# Shaping a minibinder for an ArsR/SmtB transcription factor

The target is a Bacillaceae transcription factor of the ArsR/SmtB family, possibly just one domain of it. The site is mostly helical, with a few loop residues. Every structure and outcome here is computed, not measured, so the predicted effects on binding may be mistaken.

Target sequence: MKLANCASDITEDQLKHVYHKVHQTNTSSVSNLFKVLADPTRVKIAQALTIEDELCVCDVAAIMEVSVATASHHLRTLKQYGLTNVRKQGKISYYSLDDHHIVRLIQMAVEHEEKLEALS

Starting design, a 66-residue minibinder: GPSSGLLDSMADFLEEELPEALRKKDPKRLRIVFAIAIIFVIILKKNGYSEEEIAEFVRRIEEALQ

Here is the predicted structure of the unmutated complex.
């Protein structure tokens, strides 16, 4: 821990406690969760999956107007962070939202945002 | 099992922040708070909260928006 020469209202023991707690926690996973949801394309993919129960990678690419490789990358990122599941049928991968609670939260977010935009 | 205090703290935060974002007509804040809500569900699932606990958590969010 590096101590700075600055005015401070907390004790060295309090500072060491905070330092230890922060360095015990791997916050990169939390940071990545926020980054996953901050991407407009990934939010639109999630919205599409509330409308259709599942979509193959090619259909997602068509809906999002991106390459299949790009759509696949977004869907794998969503899966890595717990937002989607994948079901394989032959060579085709079908993605769905992992949990009906996540579906409902996305639906509520879209619904209330549309209401706010209509009022402005 | 997991502490019910964590779930309640998360719900308390959302019950305060969601109505406030609606009252202020702030769509950017609303989007951020909903993103936090989705992240909270993922965290609760990873920390072993039951389906019933998560369902009640989501119900509290829904009621806060009425």
């Amino acid at each position: 821990m590096k101590l700075a020469n600055c005015a401070s209202d907390i004790t060295e023991d309090q500072l060491k406690h905070v330092y230890h707690k922060v360095h015990q926690t791997n916050t990169s996973s939390v940071s990545n969760l926020f980054k996953v949801l901050a991407d407009p394309t990934r939010v639109k993919i999630a919205q599409a999956l509330t409308i259709e129960d599942e979509l193959c990678v090619c259909d997602v690419a068509a809906i999002m107007e991106v390459s299949v490789a790009t759509a696949s990358h977004h869907l794998r990122t969503l899966k890595q962070y717990g937002l989607t599941n994948v079901r394989k049928q032959g060579k085709i991968s079908y993605y769905s939202l992992d949990d009906h609670h996540i579906v409902r939260l996305i639906q509520m977010a879209v619904e209330h945002e549309e209401k706010l935009e209509a009022l402005s | 099992g997991p502490s019910s205090g964590l779930l309640d703290s998360m719900a308390d935060f959302l019950e305060e922040e969601l109505p406030e974002a609606l009252r202020k007509k702030d769509p950017k804040r609303l989007r951020i708070v909903f993103a936090i809500a989705i992240i909270f569900v993922i965290i609760l699932k990873k920390n072993g909260y039951s389906e019933e606990e998560i369902a009640e958590f989501v119900r509290r969010i829904e009621e806060a928006l009425q």

Each round makes replacements in the binder, beginning from the best design so far and judged against it.

## A55E and L65V

The starting design has no reliable pose, so its Ala55 and Leu65, both in helix 3, have no contacts to assign. What do A55E and L65V make of it?

The variant is predicted to bind better and becomes the best design so far. Glu55 hydrogen-bonds to target His101 and forms a salt bridge with Arg104, while Val65 rests against target His112. The new charge pair may help fix an orientation, though either replacement could contribute.

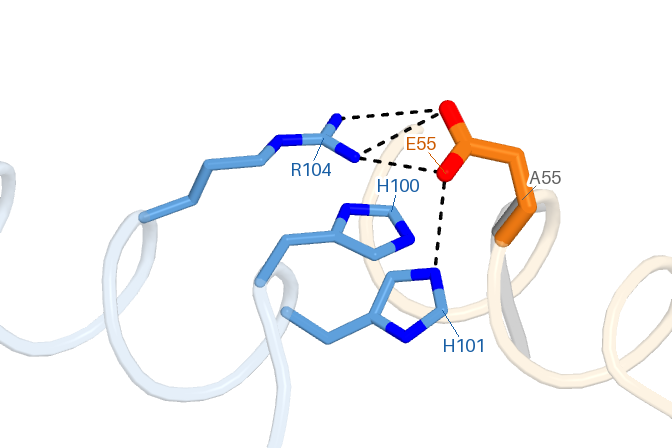
A55E beside target His100, His101 and Arg104, with the old side chain gray, the new one orange and target residues blue. Each close-up shows one of several predicted models, with close polar atoms joined by dashes; the text follows the consensus of the predictions, so the two can differ.

## L30I, F34Y and E55K

In binder helix 2, Leu30 lies against target His112 and Leu116, and Phe34 against target Met108 and Ala109. Glu55 holds its two polar links. How do L30I, F34Y and E55K fare?

The modelled interface deteriorates, no dependable pose remains, and the variant is dropped. A lysine facing target Arg104 would turn attraction into repulsion, but the altered branching at 30 and added hydroxyl at 34 are suspects too.

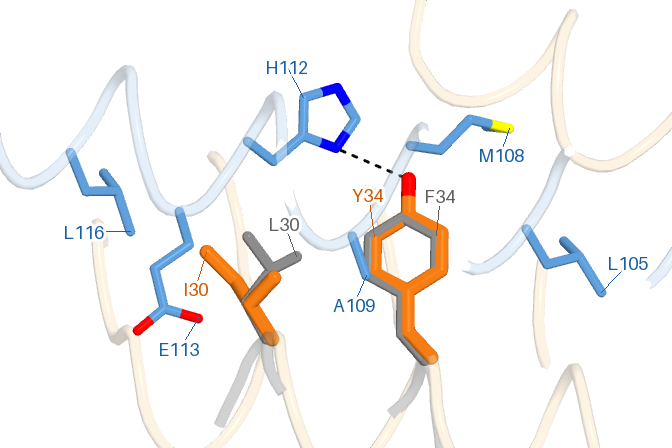
F34Y and L30I with target Leu105, Met108, Ala109, His112, Glu113 and Leu116.

## I38N and I54V

Binder Ile38 touches target Leu37 and Leu105, and Ile54 touches target His101. What follows from I38N and I54V?

Predicted binding is far worse, and both are discarded. The binder can no longer be placed with confidence. Asparagine probably suits two leucines poorly, since its amide needs hydrogen-bond partners, and the shorter valine may add to the loss.

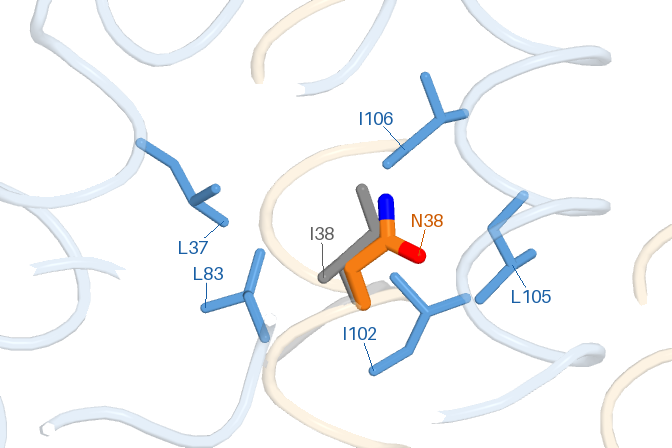
I38N, laid onto the earlier design's pose, with target Leu37, Leu83, Ile102, Leu105 and Ile106.

## K25P, R31A and E51P

Binder Lys25, in a loop, leans on target Leu116, and Arg31 pairs with target Glu113. Glu51 hydrogen-bonds to target His100 but sits near the like charge of Asp99. What do K25P, R31A and E51P do?

By the score, very little, so none is kept. Pro25 still meets Leu116, Ala31 has no lasting contact, and Pro51 grazes His101. Binder Glu55 gains packing and a backbone hydrogen bond with that histidine. These gains and relief from repulsion may offset the lost links.

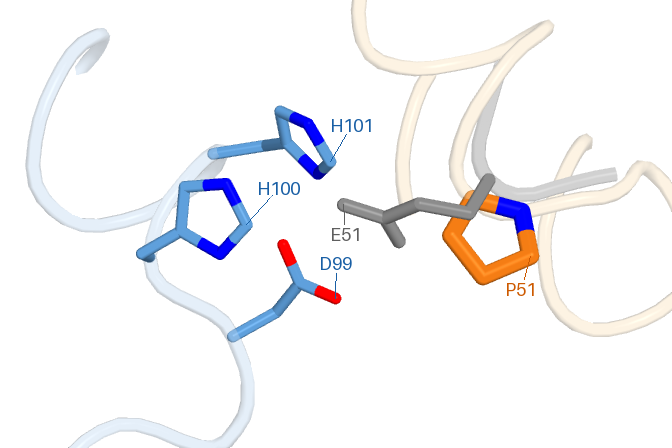
E51P with target Asp99, His100 and His101.

## I54N and V58M

Binder Ile54 and Val58, a helical turn apart, both press on target His101. How does the interface respond to I54N and V58M?

The variant is predicted to bind more weakly, lacks a trustworthy pose and is set aside. The histidine ring may prefer compact nonpolar neighbours to an amide and a long, flexible methionine.

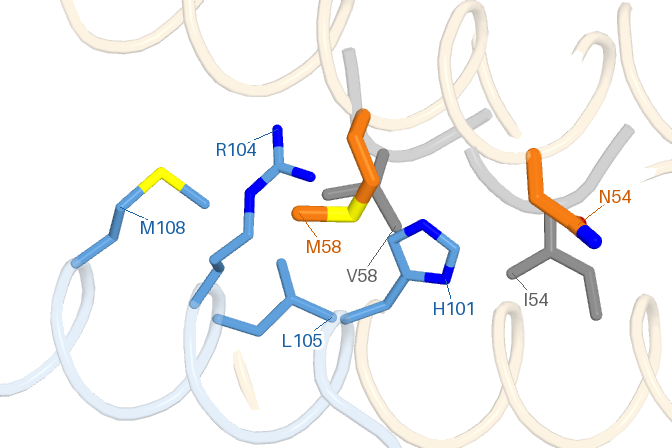
V58M and I54N with target His101, Arg104, Leu105 and Met108.

## K25R, I39A and K46R

Binder Lys25 touches target Leu116, Ile39 covers target Leu33, Phe34 and Leu37, and Lys46 has no regular partner. Where do K25R, I39A and K46R lead?

The modelled interface improves, and all three carry forward. Arg25 keeps Leu116, Ala39 keeps Leu33 and Phe34, and Arg46 brushes target Gln80, Tyr81 and Gly82. A smaller side chain at 39 might let the helix settle more comfortably, but its effect cannot be separated from those of the arginines.

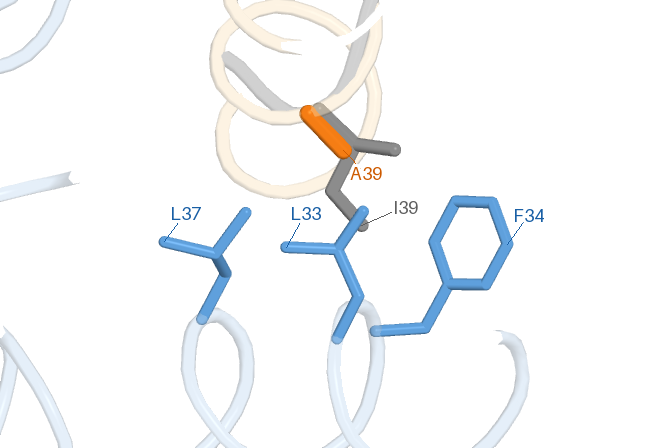
I39A with target Leu33, Phe34 and Leu37.

## E51S and V65Y

Binder Glu51 still bonds to target His100 near Asp99, and Val65 meets target His112. What comes of E51S and V65Y?

This design is inferior by the score and is not retained. Ser51 scarcely reaches His101, while Tyr65 packs against Met108 and His112 and hydrogen-bonds to the latter. Elsewhere, binder Leu22, Pro27 and Ile36 lose their hold on target His112, Leu116 and Phe34, respectively. The large ring may buy its contacts by displacing others.

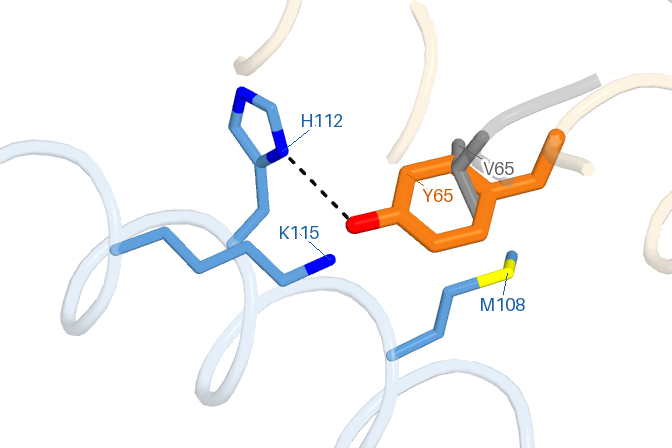
V65Y with target Met108, His112 and Lys115.

## A35E and E51D

Binder Ala35 sits against target Leu37, and Glu51 lies by target Asp99 and His100. How do A35E and E51D compare?

The pair is predicted to bind more tightly and is adopted. Glu35 still touches Leu37, and Asp51 loses the hydrogen bond while remaining near Asp99. Binder Glu55 gains packing with His101, but Ile38 loses target Ile102. These contacts offer no clear explanation for the gain.

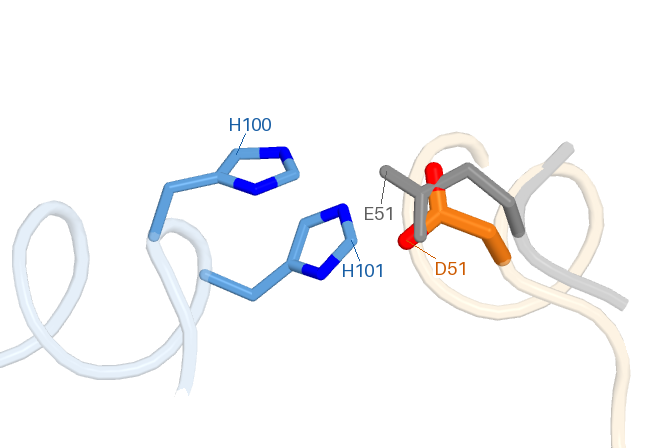
E51D with target His100 and His101.

## E55D and V58I

Binder Glu55 engages target His101 and Arg104, while Val58 now touches His101 and Leu105. What happens with E55D and V58I, one shorter and one larger?

Predicted binding worsens, so neither stays. Ile58 keeps the same partners, and Asp55 hydrogen-bonds to His100 and His101 but loses Arg104, probably for lack of reach. Binder Lys45 also loses its salt bridge to target Asp98. Added packing on target Ile102 and Leu116 evidently does not compensate.

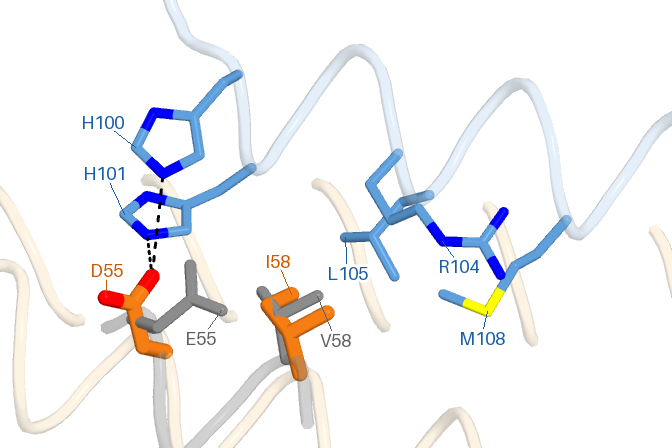
V58I and E55D with target His100, His101, Arg104, Leu105 and Met108.

## L22Y, I36L and A37V

Binder Leu22, in helix 1, just skims target His112 and Leu116. Ile36 contacts target Phe34, and Ala37 contacts target Leu105. What is the effect of L22Y, I36L and A37V?

The modelled interface deteriorates sharply, leaving no credible pose, and all three are dropped. Extra bulk at 22 or 37 could disturb the binder's own packing or its fit to the target, as could the new shape at 36.

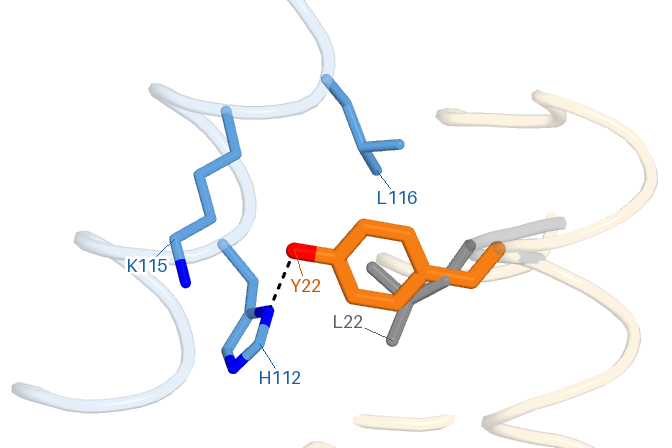
L22Y with target His112, Lys115 and Leu116.

## P27K and E35I

Binder Pro27 rests on target Leu116, and Glu35 on target Leu37. What do P27K and E35I bring?

Predicted binding is essentially unchanged, and the best design so far stands. Lys27 touches Leu116 and Glu117 without forming a salt bridge, Ile35 keeps Leu37, and binder Ile61 picks up target Met108. A little more packing apparently counts for little here.

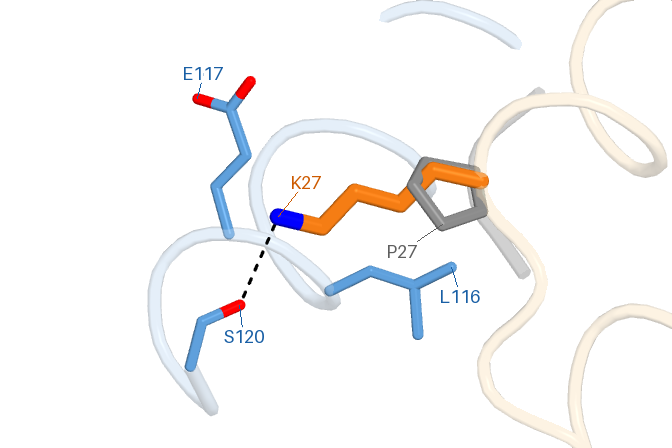
P27K with target Leu116, Glu117 and Ser120.

## R46S and E55D

Binder Arg46 now hydrogen-bonds to the backbone of target Tyr81, and Glu55 links to target His101 and Arg104. How do R46S and E55D turn out?

The variant is predicted to bind worse and is discarded. Ser46 makes no persistent contact, and Asp55 again bonds to His100 and His101 while missing Arg104. Two losses with aspartate suggest that length matters at 55, although neither round tests it alone.

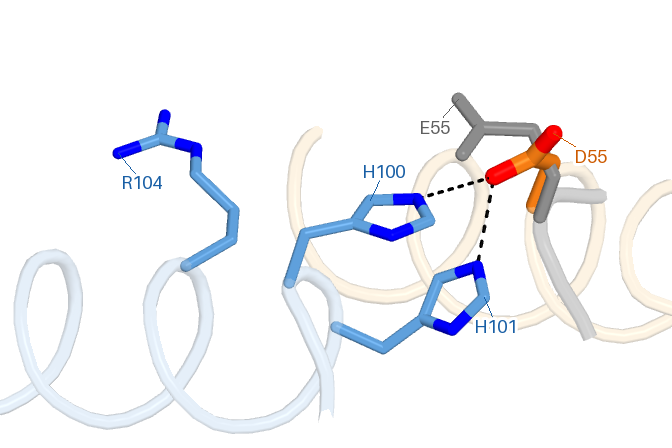
E55D with target His100, His101 and Arg104.

## P27K, I32E and E35I

Binder Pro27 and Glu35 touch target Leu116 and Leu37, respectively, while Ile32 has no stable target contact. What if P27K and E35I return with I32E?

The trio is superior by the score and carries forward. Lys27 keeps Leu116 and now forms a salt bridge with Glu117, and binder Arg25 reaches target Leu119. Only I32E distinguishes this design from the earlier pair, so it makes the difference in this setting. Since Glu32 also has no stable target contact, it probably acts indirectly, perhaps by steadying the helix or giving an exposed position a polar group.

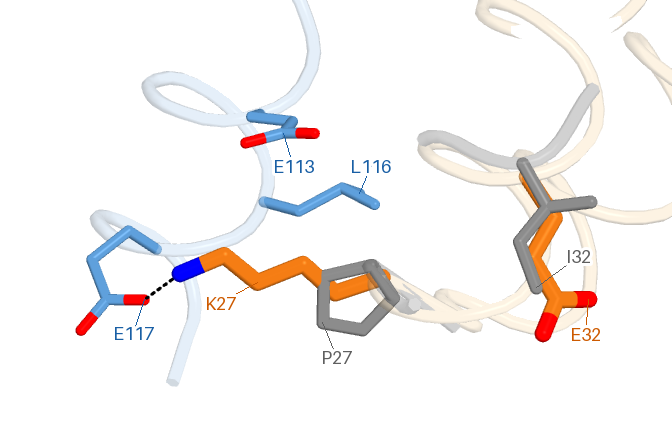
P27K and I32E with target Glu113, Leu116 and Glu117.

## L6G and F34H

Binder Leu6 makes no consistent contact with the target, while binder Phe34 lies on target Met108 and Ala109. What do L6G and F34H change?

The design is predicted to bind better, and both are kept. Gly6 still has no partner. His34 packs against Ala109 and His112 and hydrogen-bonds to His112. Nearby packing shifts, with binder Ile38 gaining target Ile106 while Ala37 and Ile61 lose Leu105, among other changes. A smaller ring that can hydrogen-bond plausibly suits this spot, though L6G may contribute.

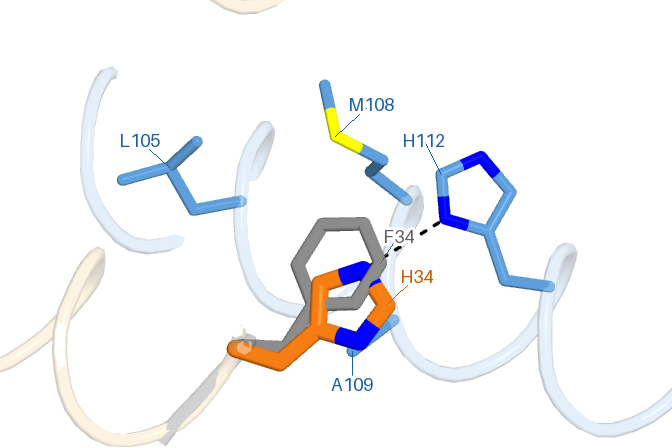
F34H with target Leu105, Met108, Ala109 and His112.

## K27R, E55I and V65T

Binder Lys27 engages target Leu116 and Glu117, Glu55 holds His101 and Arg104, and Val65 touches Met108 and His112. What results from K27R, E55I and V65T?

The variant is predicted to bind much more weakly and is dropped. Arg27 adds a salt bridge to Glu113, but Ile55 retains only packing on His101, and Thr65 loses Met108. Removing the polar links at 55 is a likely cost, consistent with the other variants that give up glutamate there.

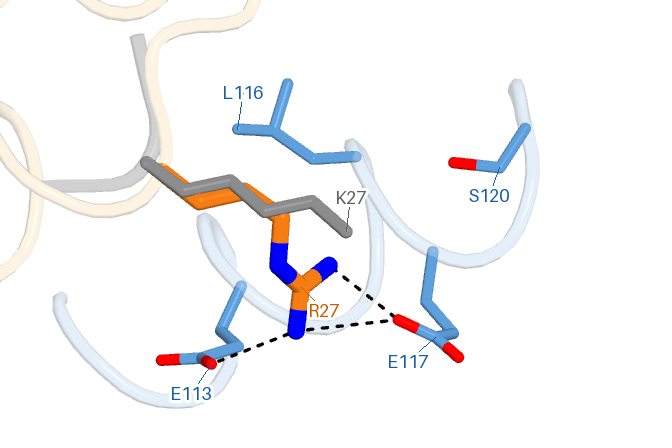
K27R with target Glu113, Leu116, Glu117 and Ser120.

## R31N and E62D

Binder Arg31 pairs with target Glu113, while Glu62 pairs with target Arg104 and leans on Met108. How do R31N and E62D perform?

They are far inferior by the score, and neither is kept. Asn31 hardly reaches Glu113. Asp62 retains both partners, yet binder Glu55 loses its salt bridge to Arg104 and a hydrogen bond to His101, and Ile36 loses target Phe34. Because the earlier variant containing R31A held level, disruption around Arg104 is the more tempting explanation, though it is not isolated.

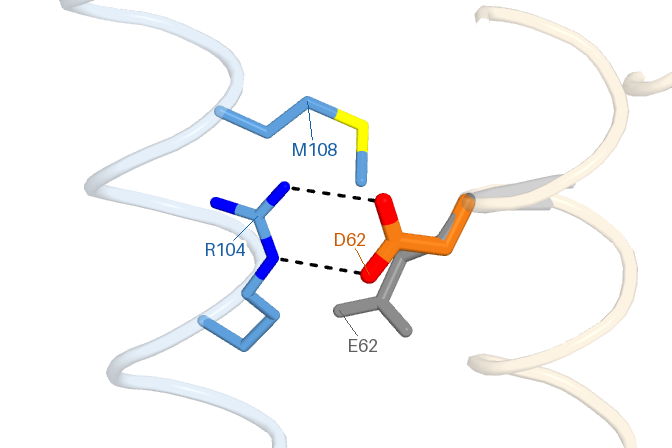
E62D with target Arg104 and Met108.

## L22N and I61N

Binder Leu22 now packs against target His112, and Ile61 against target Met108. What do L22N and I61N do to the complex?

Predicted binding falls steeply, the pose becomes uncertain, and the pair is rejected. Amides probably substitute poorly for these nonpolar side chains, which may also support the binder's fold.

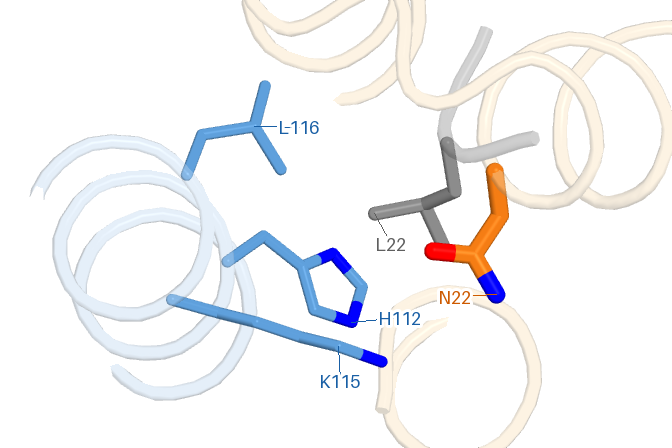
L22N, laid onto the earlier design's pose, with target His112, Lys115 and Leu116.

## What the target wants

The best design overall comes from the round with L6G and F34H. It is predicted to bind far better than the start, with a confidently modelled interface.

Final design: GPSSGGLDSMADFLEEELPEALRKRDKKRLREVHIIAIAFVIILKRNGYSDEEIEEFVRRIEEAVQ

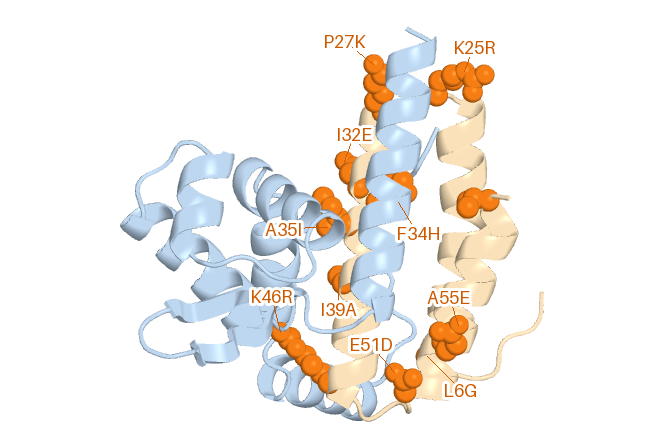
The whole final complex, with the target pale blue, the binder pale orange and side chains that differ from the start as orange spheres.

The predictions favor a nonpolar centre carried by binder helices 2 and 3. Binder Ile35, Ile36, Ile38, Ala39, Val41, Ile42 and Ile43 cover the patch around target Leu33, Phe34, Leu37, Ile102 and Leu105. Binder Ile54, Val58, Ile61 and Val65 follow target His101, Leu105, Met108 and His112. Binder Leu22 and Leu30 flank that last histidine, and His34 offers it a hydrogen bond.

Around this centre, they favor long, complementary charged side chains. Binder Glu55 and Glu62 meet target Arg104, with Glu55 also bonding to His101. Binder Lys27 meets target Glu117, Arg31 meets Glu113, Lys45 meets Asp98 and Asp99, and Arg46 reaches the Tyr81 backbone. Glutamate is also preferred to isoleucine at binder position 32, outside the steady contacts.

Most replacements are tested in groups, so the cautions are tentative. The predictions argue against shortening, neutralizing or reversing the charge of binder Glu55, shortening Glu62, putting asparagine at 22, 38, 54 or 61, and crowding 22, 34 or 65 with tyrosine.